# A nanobody CDR3 along a strand of an ABM domain protein

The starting design is a nanobody that lays its CDR3 along a β-strand of the target, an ABM domain-containing protein from Alphaproteobacteria.

Target sequence: MARVTLSGFLICRTLEEADRVSELLRDHIRLTRAEPGCLRFEVLRSHSDPTRFAVSETFRDRTAFEAHQARAATTIWARATKGIPREYEIREETA

Starting nanobody: EVQLVESGGGLVQAGGSLRLFCAASGFTVSTYYMAWLRQAPGKRREWVATIYSDGTTLYADSVKDRFTISRDNAKNTVSLQMNSLKPEDTAIYFCARLWNGYGDNFTIAISYWGQGTQVTVSS

A model of the two together, with the target as the first chain:
């Protein structure tokens, strides 16, 4: 099975938006790390540009990644972060 | 293996036209969201246009009505017709395969991208 990796940035439009993201992030990380097939999930707020969050994720396979997206889409995180620009690279690492 | 090879770049005068091509191998372009992006010297890579798997298209405001993204399923290629070119369109243009499932216009999720082709628009 091919691992799925995602890296990139969540790019908030204002510091107020970034502060709200920070408030919701603790539960979002905890719940994501508890998902079957989540191998790594890191979201770190940038010190040099505090409107940006560096995102790094690894999932066991495509099914686990898609399950994460489906679960996350039903949460308060998804509603509160809707419309915030994201620039990601996603790779499937074939075995 | 997945490969994307861009071609068709070159030097063109302002007001002119140019057509870029992206030859894909290792996958079928019609089953993925495909995009063009560009990067000018000293600037971030910027999204230009997307063609979705169902054939619908979306464009950045700066190129809307001047650029047309299209695809040729028989040749497994994506192309970008660029009309009314301006010096500000000068950039390296990249063809990209996006991750299906990121369906909003606020998220750019790139799975693969090519080495790019240079477009230079002179005044």
């Amino acid at each position: 099975m091919a691992r799925v990796t995602l890296s990139g940035f969540l790019i908030c439009r204002t510091l107020e938006e970034a502060d709200r993201v920070s408030e919701l992030l603790r539960d979002h990380i905890r719940l994501t790390r508890a998902e079957p097939g989540c191998l790594r999930f890191e979201v770190l707020r940038s010190h040099s540009d505090p409107t940006r969050f560096a995102v790094s994720e690894t999932f066991r396979d495509r099914t686990a990644f898609e399950a994460h997206q489906a679960r996350a889409a039903t949460t308060i995180w998804a509603r509160a972060t809707k419309g915030i620009p994201r620039e990601y690279e996603i790779r499937e690492e074939t075995a | 293996e997945v490969q994307l090879v861009e071609s068709g770049g070159g030097l063109v005068q302002a007001g002119g036209s140019l057509r870029l091509f992206c030859a894909a191998s290792g996958f079928t372009v019609s089953t993925y969201y495909m995009a063009w992006l560009r990067q000018a010297p000293g600037k971030r890579r910027e999204w230009v246009a997307t063609i979705y798997s169902d054939g619908t298209t979306l464009y950045a405001d700066s190129v809307k009505d001047r650029f047309t993204i299209s695809r040729d399923n028989a040749k497994n290629t994506v192309s970008l017709q660029m009309n009314s070119l301006k010096p500000e369109d000068t950039a390296i243009y990249f063809c990209a395969r996006l991750w299906n499932g990121y369906g909003d216009n606020f998220t750019i999720a790139i799975s693969y991208w090519g080495q790019g082709t240079q477009v230079t628009v002179s005044s």

Numbering is sequential along each chain and follows no antibody scheme. Every structure here is predicted and every binding outcome inferred from it; nothing is measured.

The binder's Phe106, Ile108 and Ile110 form main-chain hydrogen bonds with the target's Arg86, Tyr88 and Ile90, much as neighbouring strands do in a sheet. Binder Trp99 rests against the target's Val4, Arg62, Phe65, Ile90 and Glu92, while framework Arg44 touches the like-charged target Arg52. Each round mutates the template, meaning the best design so far.

## The CDR3 side chains around the strand

Round 1 makes Tyr102→Leu and Ile108→Glu, and predicted binding is reduced. In the template, Tyr102 hydrogen-bonds to target Gln69 and leans on target Tyr88 and Ile90, while Ile108 pairs with the target backbone. The variant cannot be placed reliably, so its contacts are unknown. Leucine lacks the hydroxyl and glutamate favors a strand less than isoleucine does, so either could contribute.

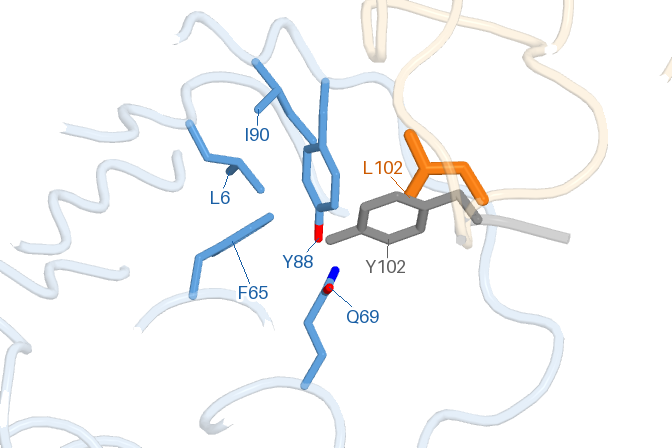
Tyr102→Leu laid onto the template's pose, with the old side chain gray, the new one orange, and target residues including Gln69, Tyr88 and Ile90 blue. Only one of the repeated predictions is pictured each time, with dashes for its possible hydrogen bonds; the text goes by what most predictions agree on, which may be fewer bonds.

Round 2 pairs Trp99→His with Gly103→Leu; predicted affinity decreases. Trp99 covers the patch around target Val4, Phe65 and Ile90, whereas Gly103 has no lasting contact. No dependable complex emerges. The smaller, more polar histidine probably covers that patch poorly, although losing a flexible glycine could also strain the loop.

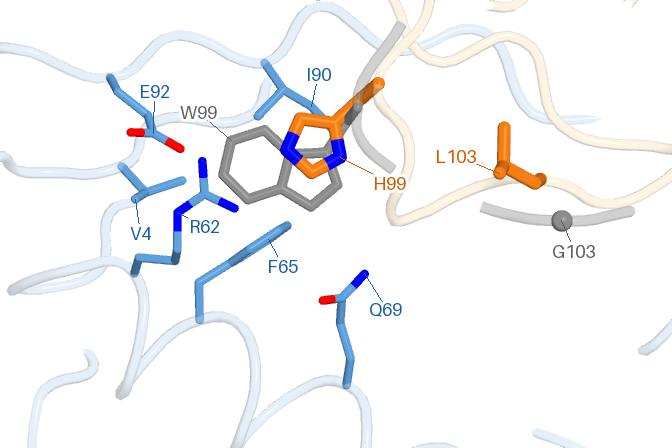
Trp99→His and Gly103→Leu, with target Val4, Arg62, Phe65 and Ile90.

Round 3 tries Phe106→Trp alone, and predicted affinity is lower. The phenylalanine lies against target Gly83 and bonds through its backbone to target Arg86. With tryptophan, the binder's position becomes uncertain. The larger ring may be hard to accommodate with the rest of the loop as it stands.

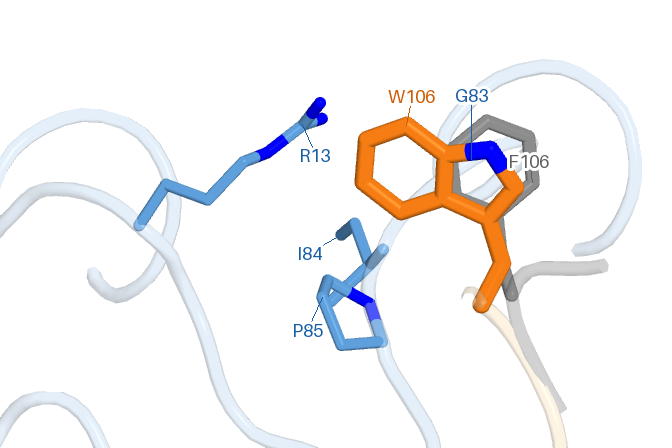
Phe106→Trp beside target Arg13, Gly83, Ile84 and Pro85.

With Tyr102→Gln and Ser111→Val in round 4, predicted binding is reduced. Glutamine can hydrogen-bond but has no ring to set against target Tyr88 and Ile90. Valine removes the hydroxyl from a serine that only grazes target Ile90 and Arg91. The model is too uncertain to show which loss matters.

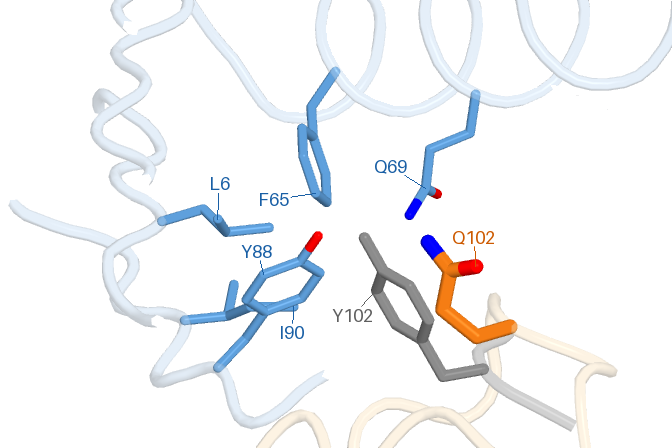
Tyr102→Gln among target Phe65, Gln69, Tyr88 and Ile90.

Round 5 introduces Trp99→Lys, and predicted affinity decreases. The variant finds no convincing placement. A thin, charged chain is presumably a poor substitute for a broad indole against target Val4, Phe65 and Ile90, especially with target Arg62 nearby. The starting design remains the template.

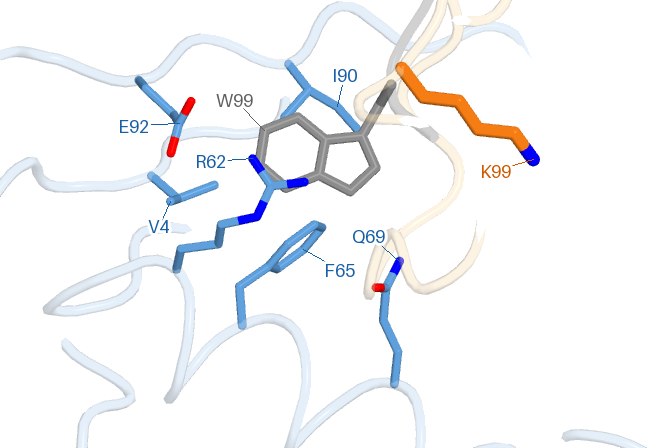
Trp99→Lys laid onto the template's pose, with target Val4, Arg62, Phe65, Ile90 and Glu92.

## The pairing at target Tyr88 and Ile90

Round 6 makes Ile110→Val, and predicted binding is improved. Valine keeps the same main-chain hydrogen bonds to target Tyr88 and Ile90, and binder Tyr102 now also packs against target Gln69. Both side chains are β-branched and suit a strand, so trimming one carbon may let the loop settle without disturbing the pairing. This variant becomes the template.

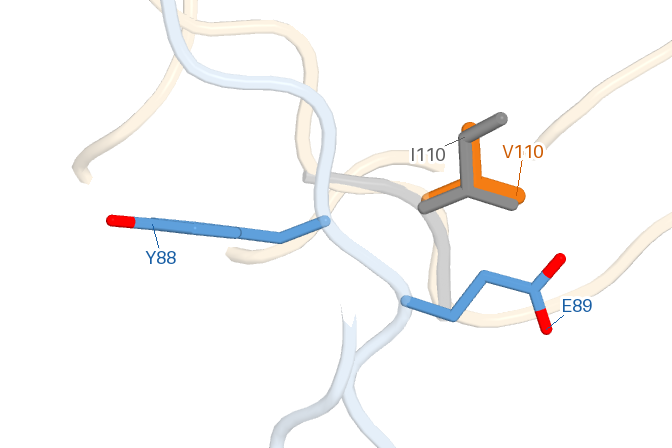
Ile110→Val next to target Tyr88 and Glu89.

Round 7 combines Asn100→Arg, Val110→Ile and Ser111→Thr; predicted affinity is much lower. In the current template, Asn100 has no persistent contact, Val110 pairs with the strand, and Ser111 hydrogen-bonds to the backbone of target Ile90. No trustworthy pose remains. Undoing the valine probably costs something, and the added charge or threonine's methyl group may cost more.

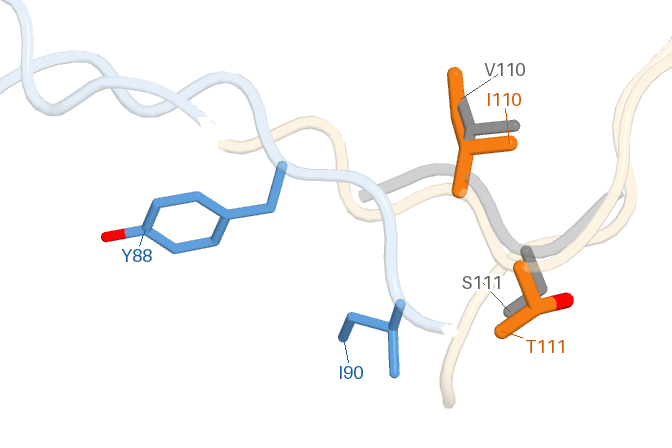
Val110→Ile and Ser111→Thr, with target Tyr88 and Ile90.

## The target loop around Gly83

Round 8 brings Tyr102→Ile, Gly103→Asp and Phe106→Trp together, and predicted affinity increases greatly. Where phenylalanine packs only against target Gly83, Trp106 spreads across target Lys82, Gly83 and Ile84, still holding the backbone bond to Arg86. Binder Ile108 also gains contact with target Glu87. Ile102 gives up the tyrosine's hydrogen bond and merely brushes target Gln69 and Ile90, while Asp103, like the glycine, has no steady partner.

The broader indole contact is an attractive explanation, but the same tryptophan alone lowers predicted affinity in round 3. Its value seems to depend on its neighbours, perhaps because Ile102, Asp103 or the earlier Val110 reshapes the loop. All three mutations enter the template, and none can be credited separately.

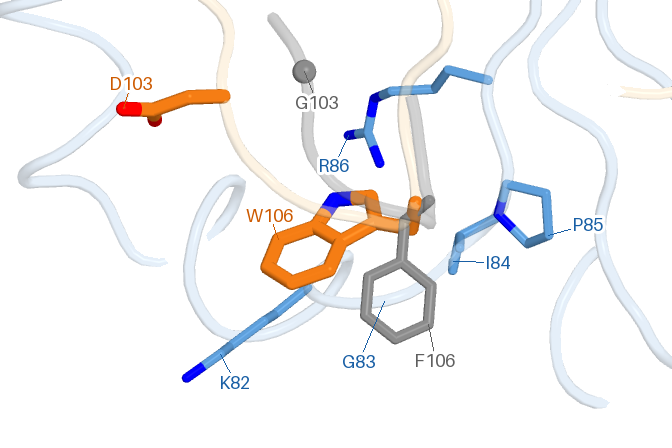
Phe106→Trp and Gly103→Asp, with the target stretch from Lys82 to Arg86.

## Along the strand from target Arg86 to Glu92

Round 9 tests Trp99→Arg, Ile108→Leu and Ala109→Trp. Predicted binding is sharply reduced, and the binder has no well-defined position. Arginine replaces the indole with a positive charge, as lysine does in round 5. Leucine removes β-branching from a paired residue, and tryptophan may crowd target Ile90 where the small alanine rests.

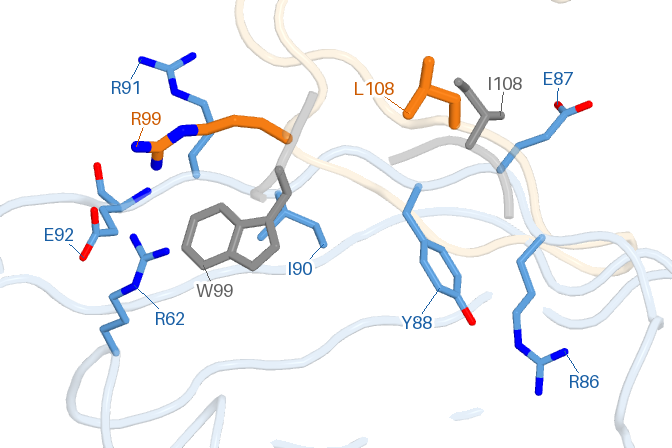
Trp99→Arg and Ile108→Leu laid onto the template's pose, with target Arg62, Glu87, Tyr88 and Ile90.

In round 10, Ile102→Leu, Thr107→Ile and Ser111→Asp give a far lower predicted affinity. The template's Ile102 has little contact to lose, but Thr107 lies against target Arg86 and Tyr88, and Ser111 bonds to the target backbone. The new contacts cannot be read with confidence. Isoleucine may be too bulky at 107, or aspartate may be repelled by target Glu92.

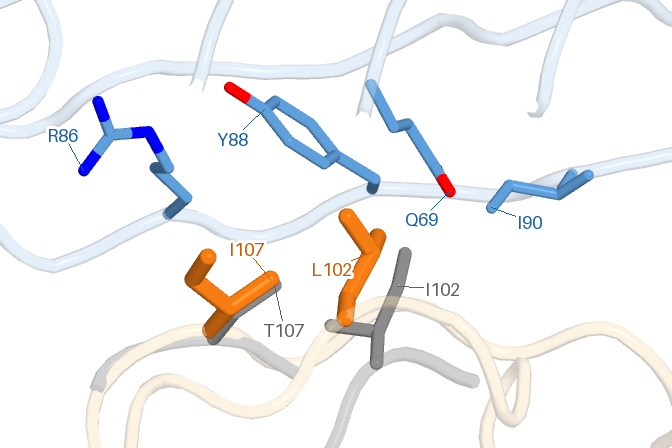
Thr107→Ile and Ile102→Leu near target Gln69, Arg86, Tyr88 and Ile90.

Round 11 makes Thr107→Ser, Ile108→Leu and Tyr112→Phe, and predicted affinity decreases steeply. These look conservative, yet the model no longer settles on a complex. Serine drops a methyl beside target Arg86 and Tyr88, leucine changes the shape against target Glu87, and phenylalanine takes the hydroxyl from a residue touching target Arg91. Losing adjacent β-branched residues could also loosen the binder's strand.

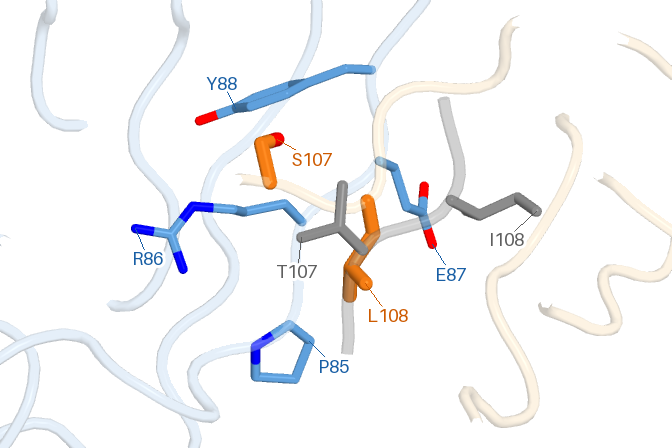
Ile108→Leu and Thr107→Ser along target Pro85, Arg86, Glu87 and Tyr88.

Thr107→Phe and Tyr112→Ala follow in round 12, where predicted binding is greatly reduced. A phenyl ring may not fit where threonine meets target Arg86 and Tyr88, and alanine is probably too short to replace the tyrosine against target Arg91. Without a reliable structure, both remain inferences.

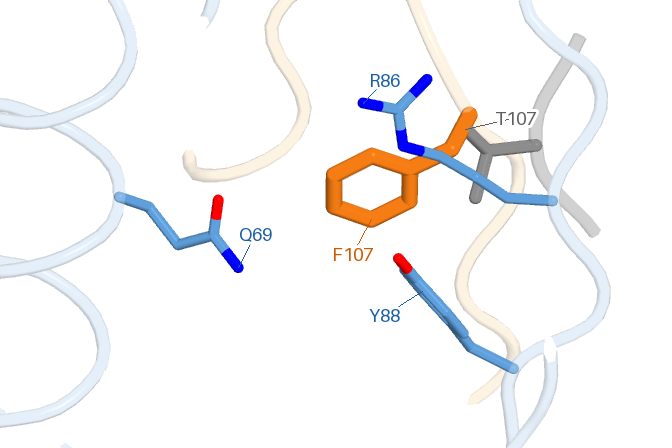
Thr107→Phe with target Gln69, Arg86 and Tyr88.

Round 13 carries Ile108→Asp and Ala109→Ile; predicted affinity is much lower, and the docking is unresolved. Aspartate is a poor strand former and would put a negative charge where Ile108 touches target Glu87. Isoleucine at 109 may need more room than alanine occupies against target Ile90.

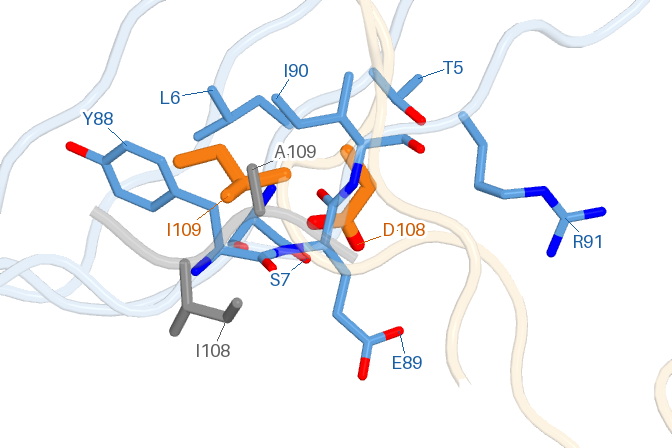
Ile108→Asp and Ala109→Ile laid onto the template's pose, with target Thr5 to Ser7 and Tyr88 to Arg91.

For round 14 the mutations are Val110→Ala and Ser111→Tyr, and predicted affinity decreases markedly. No clear binding mode survives. Alanine could in principle keep valine's backbone bonds to target Tyr88 and Ile90, but it favors an extended chain less. Tyrosine likely holds its hydroxyl too far out to reproduce the serine's bond to the target main chain.

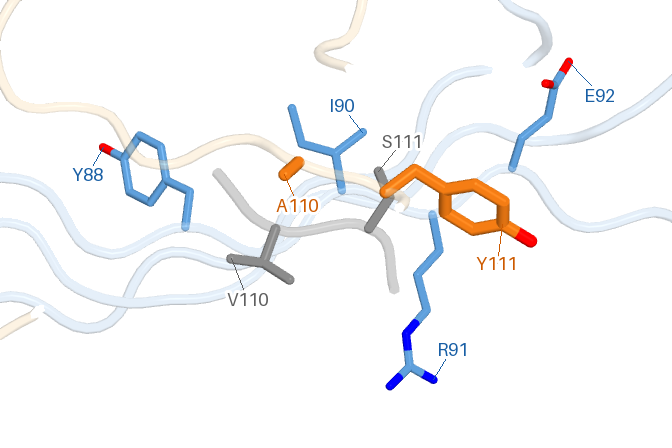
Ser111→Tyr and Val110→Ala beside target Tyr88, Ile90, Arg91 and Glu92.

Round 15 installs Ile108→Tyr, Ser111→Phe and Tyr112→Trp. Predicted binding is strongly reduced, with no credible arrangement of the two chains. The template residues meet target Glu87, the Ile90 backbone and Arg91, respectively. Enlarging them all may prevent the close approach that strand pairing needs, and phenylalanine has no hydroxyl to offer.

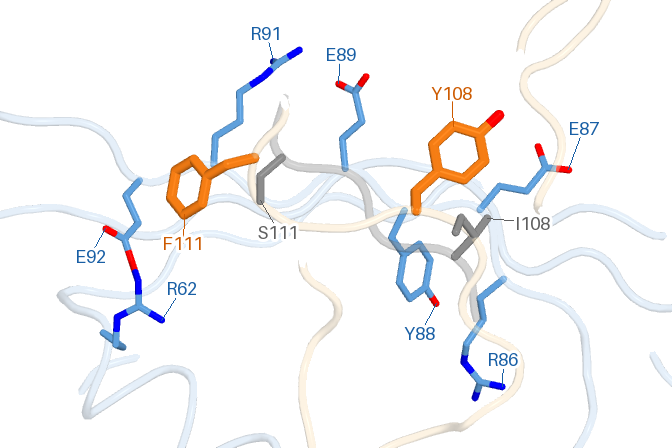
Ser111→Phe and Ile108→Tyr, with target Arg86 to Glu89, Arg91 and Glu92.

With Thr107→Asn, Ala109→Ser and Ser111→Arg in round 16, predicted affinity is far lower. The first two make the packing against target Tyr88 and Ile90 more polar, while the third swaps a short hydrogen-bonding group for a long cation near target Arg91. Any of these could be responsible, and the uncertain pose does not separate them.

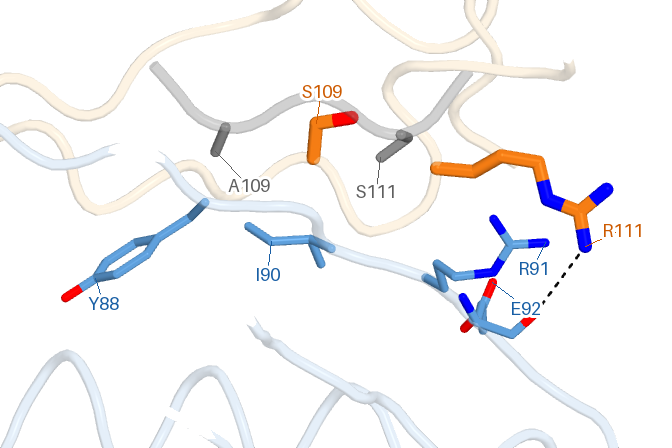
Ser111→Arg and Ala109→Ser near target Tyr88, Ile90, Arg91 and Glu92.

Round 17 joins Val110→Phe to Ser111→Arg, and predicted binding is heavily reduced. Both template residues bond to the backbone of target Ile90, and the variant cannot be positioned with any certainty. Since even isoleucine fares worse than valine at 110, phenylalanine is plausibly too large, though arginine may share the blame. The template is still the design from round 8.

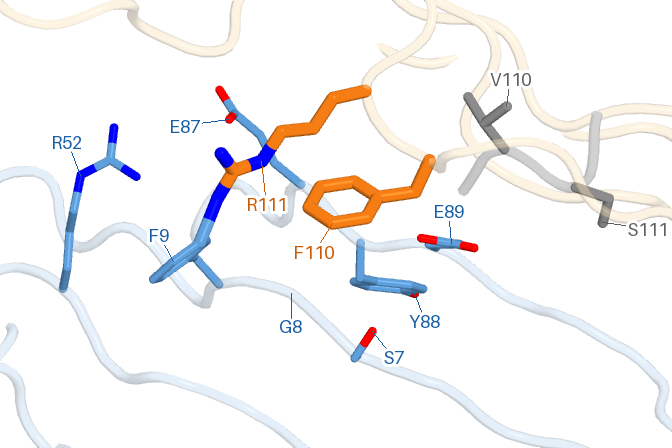
Val110→Phe and Ser111→Arg, with target Ser7, Phe9, Arg52 and Glu87 to Glu89.

## CDR1 and the margin of CDR3

Round 18 makes Tyr33→Asn in CDR1 and Asn105→Pro in CDR3, and predicted affinity is higher. Neither position touches the target consistently before or after, and binder Ile108 actually loses its packing against target Glu87, so the contacts do not explain the gain. Proline might stiffen the loop just ahead of Trp106, but its effect is not isolated. Both mutations are kept.

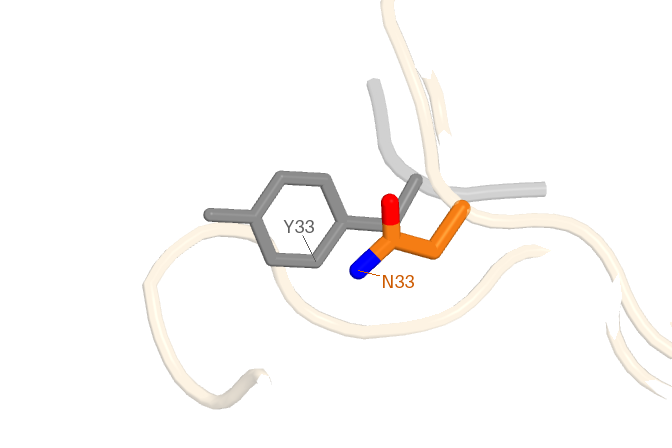
Tyr33→Asn, with no target residue near enough to be drawn.

## The interface as a whole

The round 18 design is the best overall, with much higher predicted affinity than the start and a confidently modelled interface. It carries Tyr33→Asn, Tyr102→Ile, Gly103→Asp, Asn105→Pro, Phe106→Trp and Ile110→Val.

Final nanobody: EVQLVESGGGLVQAGGSLRLFCAASGFTVSTYNMAWLRQAPGKRREWVATIYSDGTTLYADSVKDRFTISRDNAKNTVSLQMNSLKPEDTAIYFCARLWNGIDDPWTIAVSYWGQGTQVTVSS

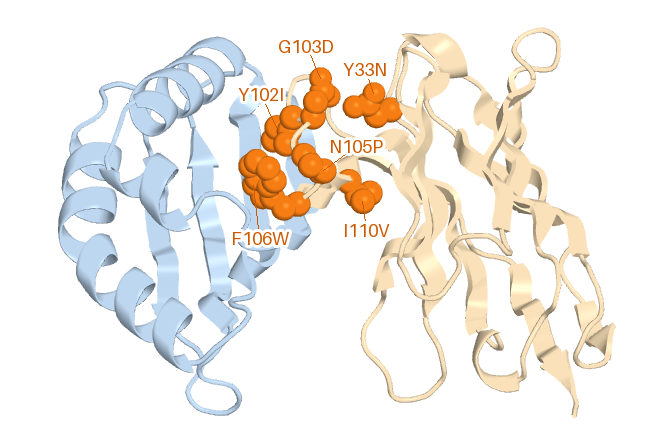
The final complex, with the target pale blue, the binder pale orange, and side chains that differ from the start as orange spheres.

The predictions favor a binder that pairs its backbone with target Arg86, Tyr88 and Ile90 through a stretch of compact side chains. That means β-branched Thr107, Ile108 and Val110, a small Ala109 against target Ile90, and Ser111 to bond with that residue's main chain. From the framework, Trp113 hydrogen-bonds to target Glu89 and Arg44 stays against target Arg52, though neither is tested by mutation.

Broad aromatics flank the pairing. The models favor Trp99 on the target's Val4, Phe65 and Ile90 patch, and Trp106 on its Lys82 to Ile84 loop, the latter only in designs that also have Ile102, Asp103 and Val110. In that setting, a hydrogen bond from position 102 to target Gln69 is dispensable.

The predictions argue against a charged or smaller polar residue at 99, and against added bulk, added charge or lost β-branching from 107 to 111. Most of those strand mutations come in combination, so the warning is firmer for the segment than for any single position.